# Fitting a helical minibinder to BioM

How does a small protein grip a surface where greasy side chains lie among charged ones and exposed loop backbone? It must cover the nonpolar patches while leaving polar groups with partners or with water. That is the problem posed by this site on BioM, the ATPase component of a biotin ECF transporter from Agrococcus.

Target sequence: MIRVQGASVFAPSPDGRGSVTILDDATCTLAARRTAVVGENGSGKSTLARVIGGLIKSEGSVDAPERIGFLFSNPGAQPVMPTVQEDVALSFRGRGLSRAEIRERTASALQEHRLTDLAEHSCHSLSSGQQQRLALCAILAGEPELVIADEPTSFLDGRHRRIVRDRLFADNAPDLLLVTHDLELASRCDEAILVEAGRITMQGPADAVVATYEKSLE

Starting binder, 68 residues: MSPFQSVQQLRQLYYRVAARNEDGNGNVDIEDIKDAIQDMIDELFDSDDPSDYDRVVDRLEDRLEDLL

Here is the predicted structure of the unmutated complex.
């Protein structure tokens, strides 16, 4: 369950005179397993996701799950550790697991995400698609209650896009908050919200919200 | 805070910096922050003690306070 009440976010004006409103009293309650966030570029949809994920402060209040995995659109920025296996292994730290158990679970996670052959590679040496699979692998290994994915397929070609999509929508996947311009992907969610000029202007079944939004673009 | 939650918080703190840097509001070399986190994680290599994880999170937060 996600509850956003009166969320407002301001940024410095580009001309240096005052501030620009990015979110303006955004309010919603999200209880569906998979919720899409749609809207035009500059609408505030990514800012809303970052507020819910605790990455950006806002006015108002946010009540969200404690264990959140955030998946960025730029996969090159997401790995923290130098190598693939180290970055995934980090998600198993702090659980009381022995070194051997961490190695075993890391190998299992890498295999599940088709990263075994890259385990000892530098994270910087991976393609964008491989980096996004790594990010997803590491986030899911942390067993989050909610994944927030901000344009998770925008840097991906068709094959990598399908792999990431199938993982996010798997039957055993965590709850999902998905920011996307891919309206076919958004329609796969249970519900959607439409963000316009920093406000949430519609919430409902994903196919209905997507259809309304698509029509407004014509 | 559990050591597991502390590890998630380290990722979250890094993501706060990365998000601000993408918005152009930060004045931070993201690779320097990654290096600091990597060094801090090396300190925790053999630890299951919650206070070690809390200490590392606190040090990262202190370092980031000047950058955020």
């Amino acid at each position: 369950m996600i509850r956003v009440q009166g969320a407002s976010v301001f940024a410095p004006s580009p001309d240096g005179r005052g501030s620009v409103t990015i979110l303006d009293d955004a309010t919603c309650t999200l209880a569906a397993r998979r919720t899409a966030v749609v809207g035009e570029n500059g609408s505030g949809k990514s800012t809303l996701a970052r507020v819910i994920g605790g990455l950006i402060k806002s006015e108002g209040s946010v009540d969200a799950p404690e264990r959140i995995g955030f998946l960025f659109s730029n996969p090159g920025a997401q790995p923290v550790m130098p190598t693939v296996q180290e970055d995934v292994a980090l998600s198993f730290r702090g659980r009381g697991l022995s070194r051997a158990e961490i190695r075993e679970r890391t190998a299992s996670a890498l295999q599940e995400h088709r990263l075994t052959d890259l385990a000892e590679h530098s994270c910087h040496s991976l393609s964008s698609g491989q980096q996004q699979r790594l990010a997803l692998c590491a986030i899911l290994a942390g067993e989050p209650e909610l994944v927030i994915a901000d344009e998770p397929t925008s840097f991906l070609d068709g094959r990598h896009r399908r792999i990431v999509r199938d993982r996010l929508f798997a039957d055993n996947a965590p709850d999902l908050l998905l920011v996307t311009h891919d309206l076919e992907l958004a329609s796969r969610c249970d519900e959607a919200i439409l963000v316009e000029a920093g406000r949430i202007t519609m919430q409902g079944p994903a196919d209905a919200v997507v259809a309304t939004y698509e029509k407004s673009l014509e | 805070m559990s050591p597991f939650q502390s590890v998630q918080q380290l990722r979250q703190l890094y993501y706060r910096v990365a998000a601000r840097n993408e918005d152009g509001n930060g004045n931070v070399d993201i690779e320097d922050i990654k290096d600091a986190i990597q060094d801090m994680i090396d300190e925790l290599f053999d630890s299951d003690d919650p206070s070690d994880y809390d200490r590392v999170v606190d040090r990262l937060e202190d370092r980031l306070e000047d950058l955020l």

Nothing here has been made or tested at the bench; all structures and binding effects are predicted.

The binder meets the target mainly through helices 1 and 2. Each round mutates the binder and compares the variant with the parent, the best design so far.

## Round 1: Q to F at position 8, Y to N at position 15, A to I at position 18

Would this variant be preferred over the parent for engaging the target?

Result: Yes, it is predicted to bind better and becomes the parent.

All three mutations lie in helix 1. Binder Q8 has no steady contact, whereas F8 rests against target R67, I68, G142 and P144. The larger I18 reaches target F72 and A77. Binder N15 keeps target L55 and F72 but gives up the tyrosine's contacts with F70 and Q78. Added nonpolar contact probably outweighs that loss, though no single mutation can be credited.

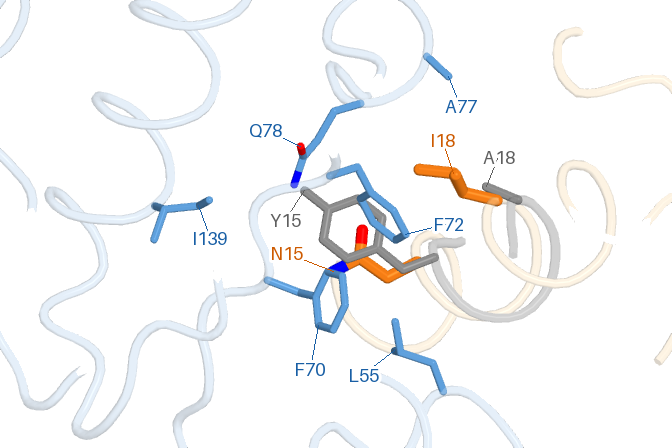
Y to N at position 15 and A to I at position 18 near target L55, F72 and A77, with old side chains gray, new ones orange and target residues blue. Dashes in these pictures mark polar contacts in a single prediction; a bond that most other predictions lack is treated as absent in the text.

## Round 2: Q to N at position 12, N to P at position 15

Does the binder become less sticky toward the target?

Result: Yes, far less sticky by prediction. The parent stays.

Binder N12 trades hydrogen bonds to the backbone of target G53 and G54 for one to I68. Binder P15 still touches target L55 and F72, but proline lacks the backbone NH a helix needs. Distortion of helix 1 might explain why binder Y14 also loses its backbone bond to target A77.

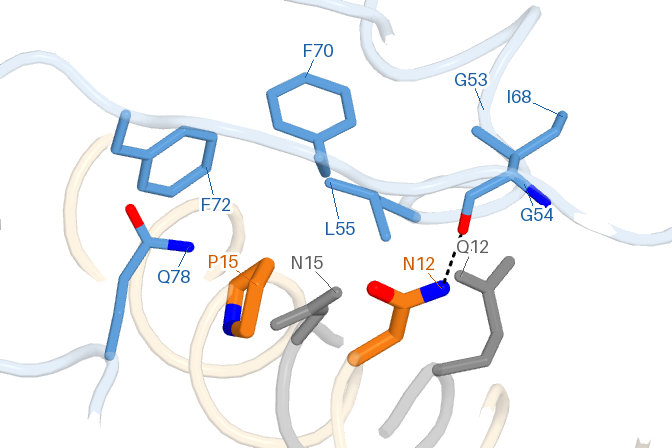
N to P at position 15 and Q to N at position 12 near target G53, L55, I68 and F72.

## Round 3: Q to V at position 38, Y to F at position 53

Should we expect the binder to improve?

Result: No, expect no meaningful change. Neither mutation is kept.

In helix 2, Q38 hydrogen-bonds to the backbone of target V80 and leans on M81 and P82; valine only grazes them. Binder position 53, in helix 3, has no steady contact either way. The glutamine's bond appears dispensable.

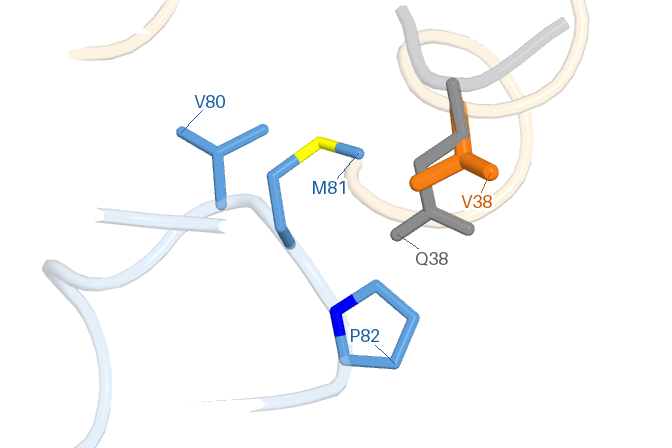
Q to V at position 38 beside target V80, M81 and P82.

## Round 4: R to K at position 11, A to L at position 19

Is the variant better, worse or tied?

Result: Better in predicted binding. Both mutations carry forward.

Binder K11 gives up the arginine's salt bridge to target D87 and hydrogen bond to S91. Meanwhile binder L19 settles against target R50, L55 and F72, a patch that alanine hardly reaches. Covering it plausibly repays the lost polar contacts, which must compete with water anyway.

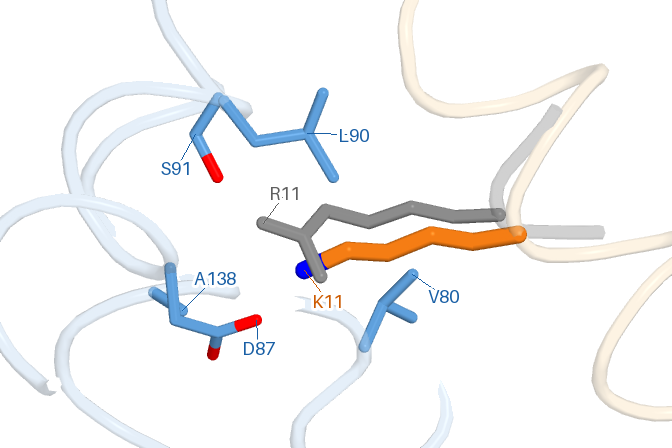
R to K at position 11 near target D87, L90 and S91.

## Round 5: Y to V at position 14, R to T at position 16, I to Y at position 41

Would this variant be favored over the parent?

Result: No, the parent is predicted to bind far better and stays.

The variant finds no reliable placement. In the parent, Y14 and R16 hydrogen-bond to the backbone of target A77 and G54, respectively, and I41 touches target L90. Shorter, β-branched residues may miss those bonds and weaken helix 1, while tyrosine may crowd L90.

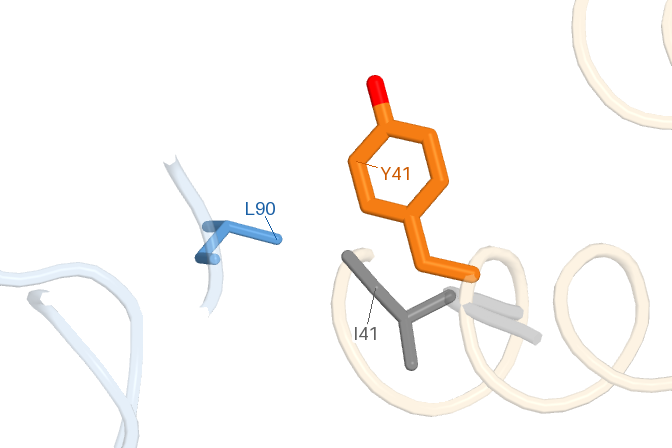
I to Y at position 41 beside target L90, with the variant overlaid on the parent's pose.

## Round 6: L to E at position 19, K to L at position 34

Does the binder lose some of its grip?

Result: Yes, a large loss is predicted. The parent stays.

No convincing complex emerges, so the reasons are inferred. Binder E19 would bring charge against target L55 and F72, despite R50 nearby. Binder L34 cannot replace the lysine's hydrogen bonds to the backbone of target G76 and P79.

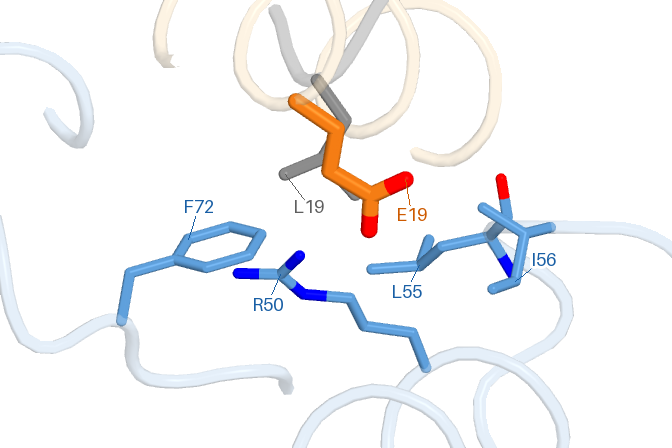
L to E at position 19 near target R50, L55 and F72, with the variant overlaid on the parent's pose.

## Round 7: Y to F at position 14, K to R at position 34, F to L at position 45

If we introduce these mutations, should binding improve?

Result: No, expect a steep decline. All three are dropped.

Binder F14 still touches target V80 but lacks the hydroxyl that bonds to the A77 backbone. Binder R34 bonds to the backbone of target A77 and P79 instead of G76 and P79, and binder L45 keeps contact with target R93. The missing hydroxyl is a suspect, but binder F8 also slips off target G142 and P144.

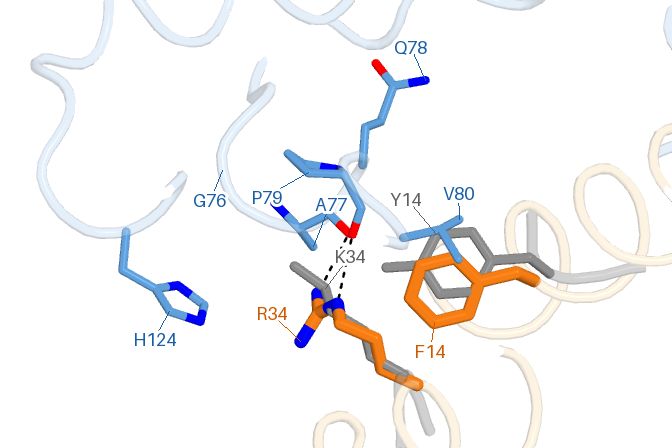
K to R at position 34 and Y to F at position 14 near target G76, A77, P79 and V80.

## Round 8: I to L at position 37, D to N at position 42

Which tag fits: better, worse or tie?

Result: Worse in predicted binding. The parent stays.

Either side chain at binder position 37 touches target V80. Neutral N42, however, loses the salt bridge to target R93, and binder D46 loses its own. Weaker electrostatic attraction from helix 2 may contribute.

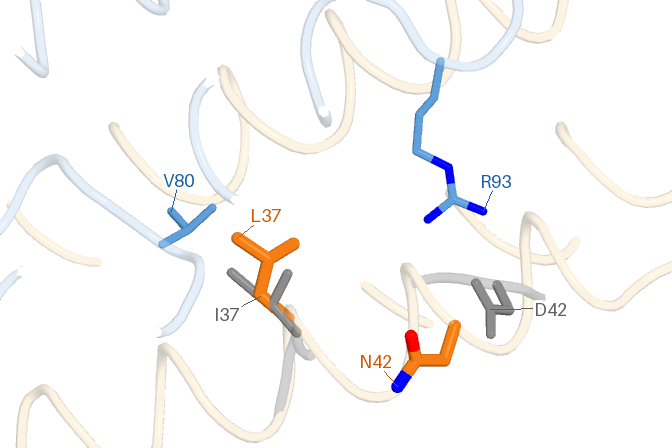
I to L at position 37 and D to N at position 42 near target V80 and R93.

## Round 9: V to I at position 7, E to D at position 31

Would this variant engage the target better than the parent?

Result: No, the parent is predicted to bind better and stays.

Binder I7 keeps target L90 while shifting from S91 to R93, and the binder's salt bridges to R93 disappear. Binder D31, one carbon shorter than glutamate, loses the hydrogen bond to target H124. Side-chain reach may matter at either spot.

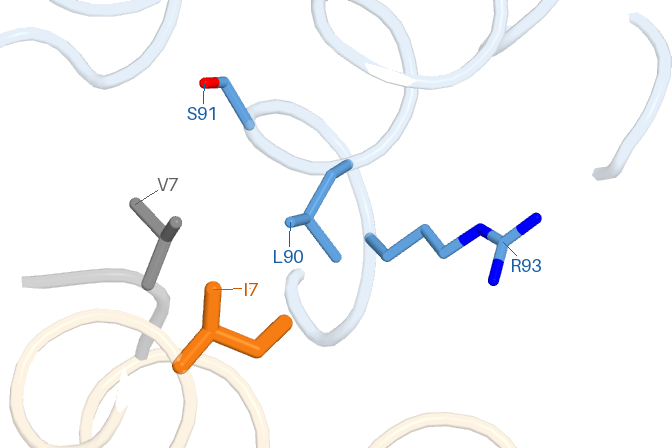
V to I at position 7 near target L90, S91 and R93.

## Round 10: Q to N at position 5, V to E at position 7, F to W at position 8

Does the binder become less sticky?

Result: Yes, it is modelled as much less sticky. The parent stays.

The variant's position on the target is uncertain. Binder Q5 has no steady contact to lose, but E7 would put a charge beside target L90, and W8 may be too bulky for the space near target I68 and P144.

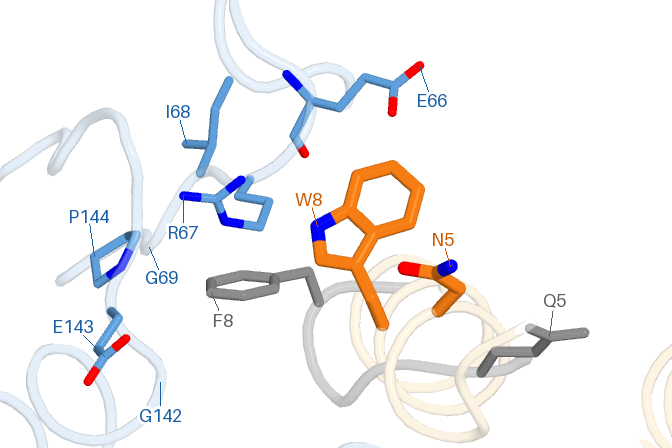
F to W at position 8 and Q to N at position 5 near target E66, R67, I68 and P144, with the variant overlaid on the parent's pose.

## Round 11: F to Y at position 8, Q to S at position 12, L to Y at position 19

Should we expect an improvement?

Result: No, expect a large decline. None is kept.

Again no dependable pose appears. The tyrosines add bulk and hydroxyls where binder F8 and L19 make nonpolar contacts, which may spoil the fit. Binder S12 is probably too short to bond to target G53.

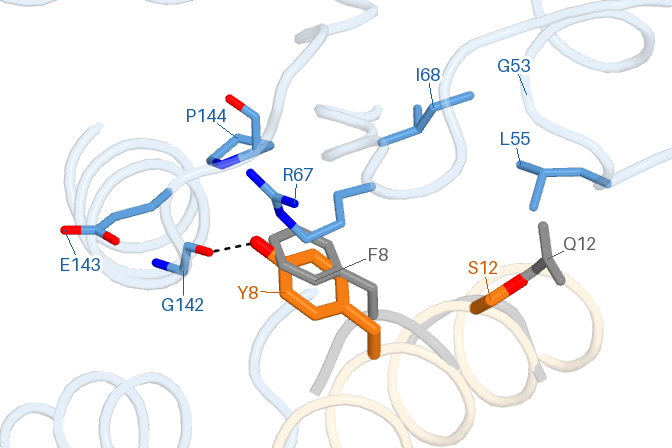
F to Y at position 8 and Q to S at position 12 near target G53, R67, I68 and P144.

## Round 12: D to V at position 52, R to A at position 55

Better, worse or tie?

Result: Better, as computed. This variant becomes the parent.

Both positions lie in helix 3, with no steady target contact before or after. Elsewhere, binder I18 regains target F72, while binder D42 loses its bridge to target R93. The contacts do not explain the gain; an effect on the binder's fold is possible.

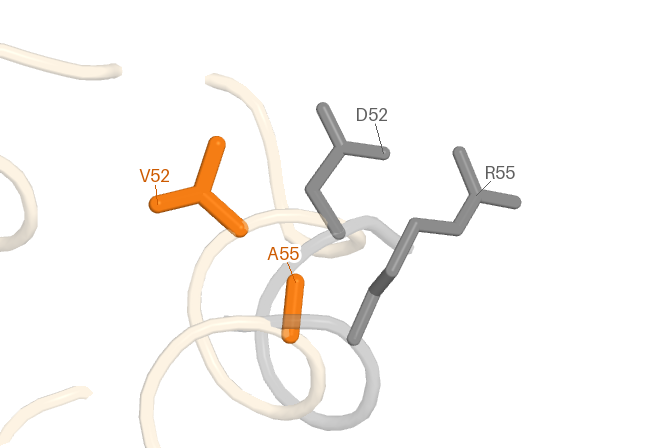
D to V at position 52 and R to A at position 55, with the old binder overlaid on the new pose and no target residue close enough to draw.

## Round 13: P to K at position 3, S to A at position 6, L to V at position 19

Would this variant be preferred over the parent?

Result: Yes, it is predicted to bind better. All three carry forward.

Binder L19 touches target R50 and L55 in this parent; V19 adds I56 and F72, and binder E22 forms a salt bridge with R50. Binder K3 only brushes the proline's partner, target G94, and position 6 has no steady contact. A snugger fit at 19 is plausible, although alanine at 6 may also steady the helix.

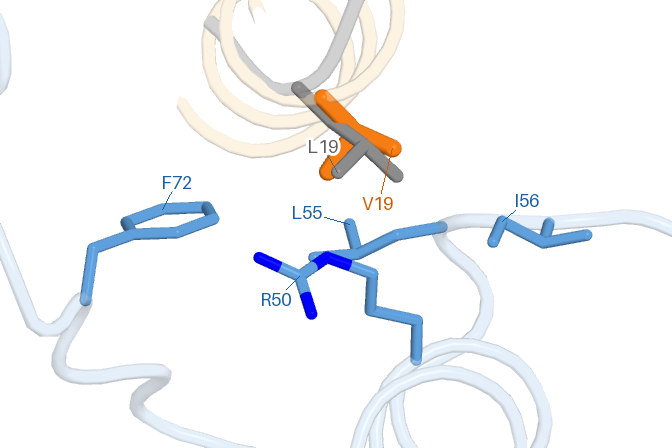
L to V at position 19 among target R50, L55, I56 and F72.

## Round 14: Q to K at position 12, L to V at position 44

Is the binder now less sticky?

Result: No, it is predicted to be about equally sticky. The parent stays.

Binder K12 lies against target G54 instead of bonding to the G53 backbone. Binder R16 gains a bond to the G54 backbone, perhaps compensating. Position 44, in helix 2, has no steady contact with either side chain.

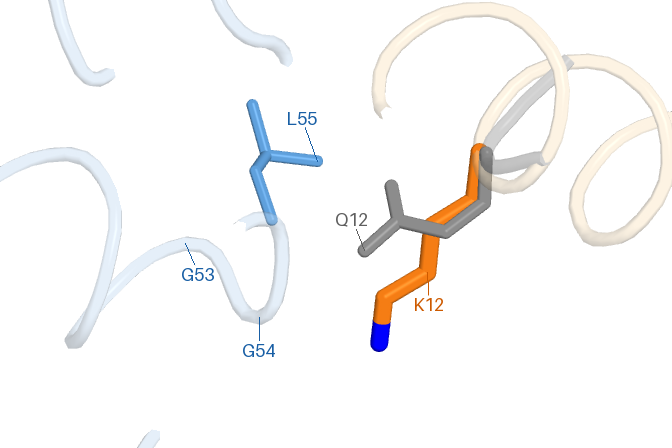
Q to K at position 12 near target G53, G54 and L55.

## Round 15: F to H at position 4, K to E at position 11, E to K at position 22

Should these mutations improve the binder?

Result: No, expect a sharp decline. The parent stays.

No trustworthy arrangement is found. Binder H4 is more polar than the phenylalanine lying on target G94 and R95. The charge reversals could also repel: binder E11 would sit near target D87, and binder K22 would face target R50.

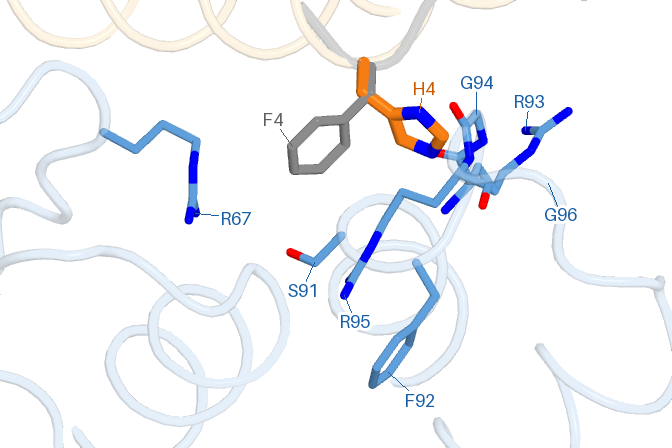
F to H at position 4 near target R93, G94 and R95, with the variant overlaid on the parent's pose.

## Round 16: Q to K at position 12, I to L at position 33, L to V at position 44

How should we tag this variant: better, worse or tie?

Result: A predicted tie. The parent stays.

The changes around target G54 repeat those of round 14. The added mutation, in helix 2, makes no steady contact, and a new salt bridge from binder D23 to target R50 brings no clear benefit.

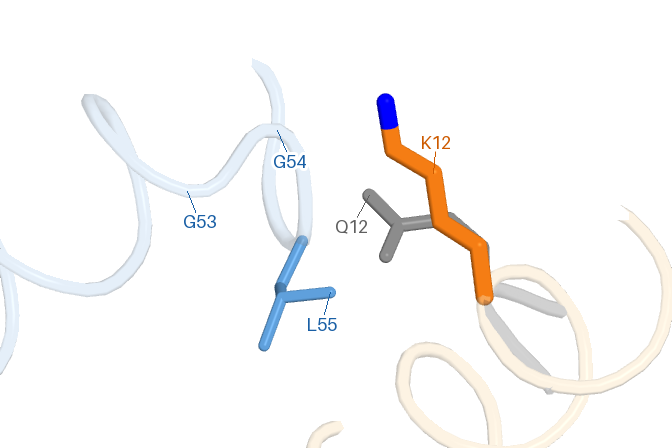
Q to K at position 12 beside target G53, G54 and L55.

## What the target wants

The best design comes from round 13 and carries the mutations of rounds 1, 4, 12 and 13. It is predicted to bind far better than the start, with a confidently modelled interface.

Final binder: MSKFQAVFQLKQLYNRVIVRNEDGNGNVDIEDIKDAIQDMIDELFDSDDPSVYDAVVDRLEDRLEDLL

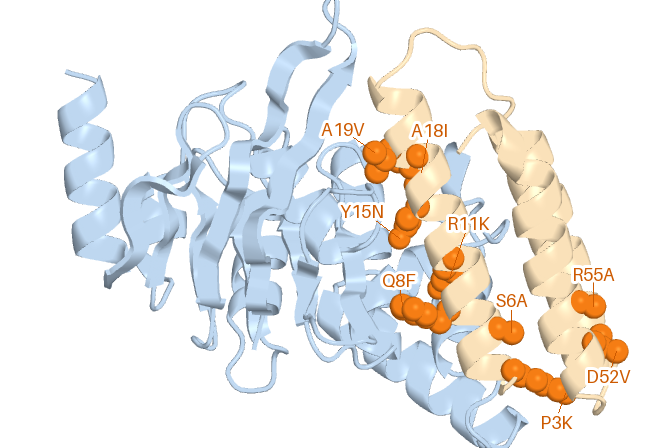
The final complex, with the target pale blue, the binder pale orange and side chains that differ from the start as orange spheres.

Because mutations come in groups, each preference is an inference. The predictions favor nonpolar contacts along helix 1: binder F4 on target G94 and R95, V7 on L90, F8 on R67, I18 on F72 and A77, and a compact V19 on the patch around L55. In helix 2, binder I41 meets target L90 and F45 meets R93.

Around these, they favor polar groups with enough reach: binder Y14 and K34 for the target's loop backbone around A77 and P79, E31 for H124, and E22 for R50. Binder positions 12 and 38 look more forgiving, accepting lysine and valine respectively.

The predictions argue against proline in the middle of helix 1, charge at binder positions 7 and 19, larger rings at 8, tyrosine at 19, losing the hydroxyl at 14, and reversing the charges at 11 and 22.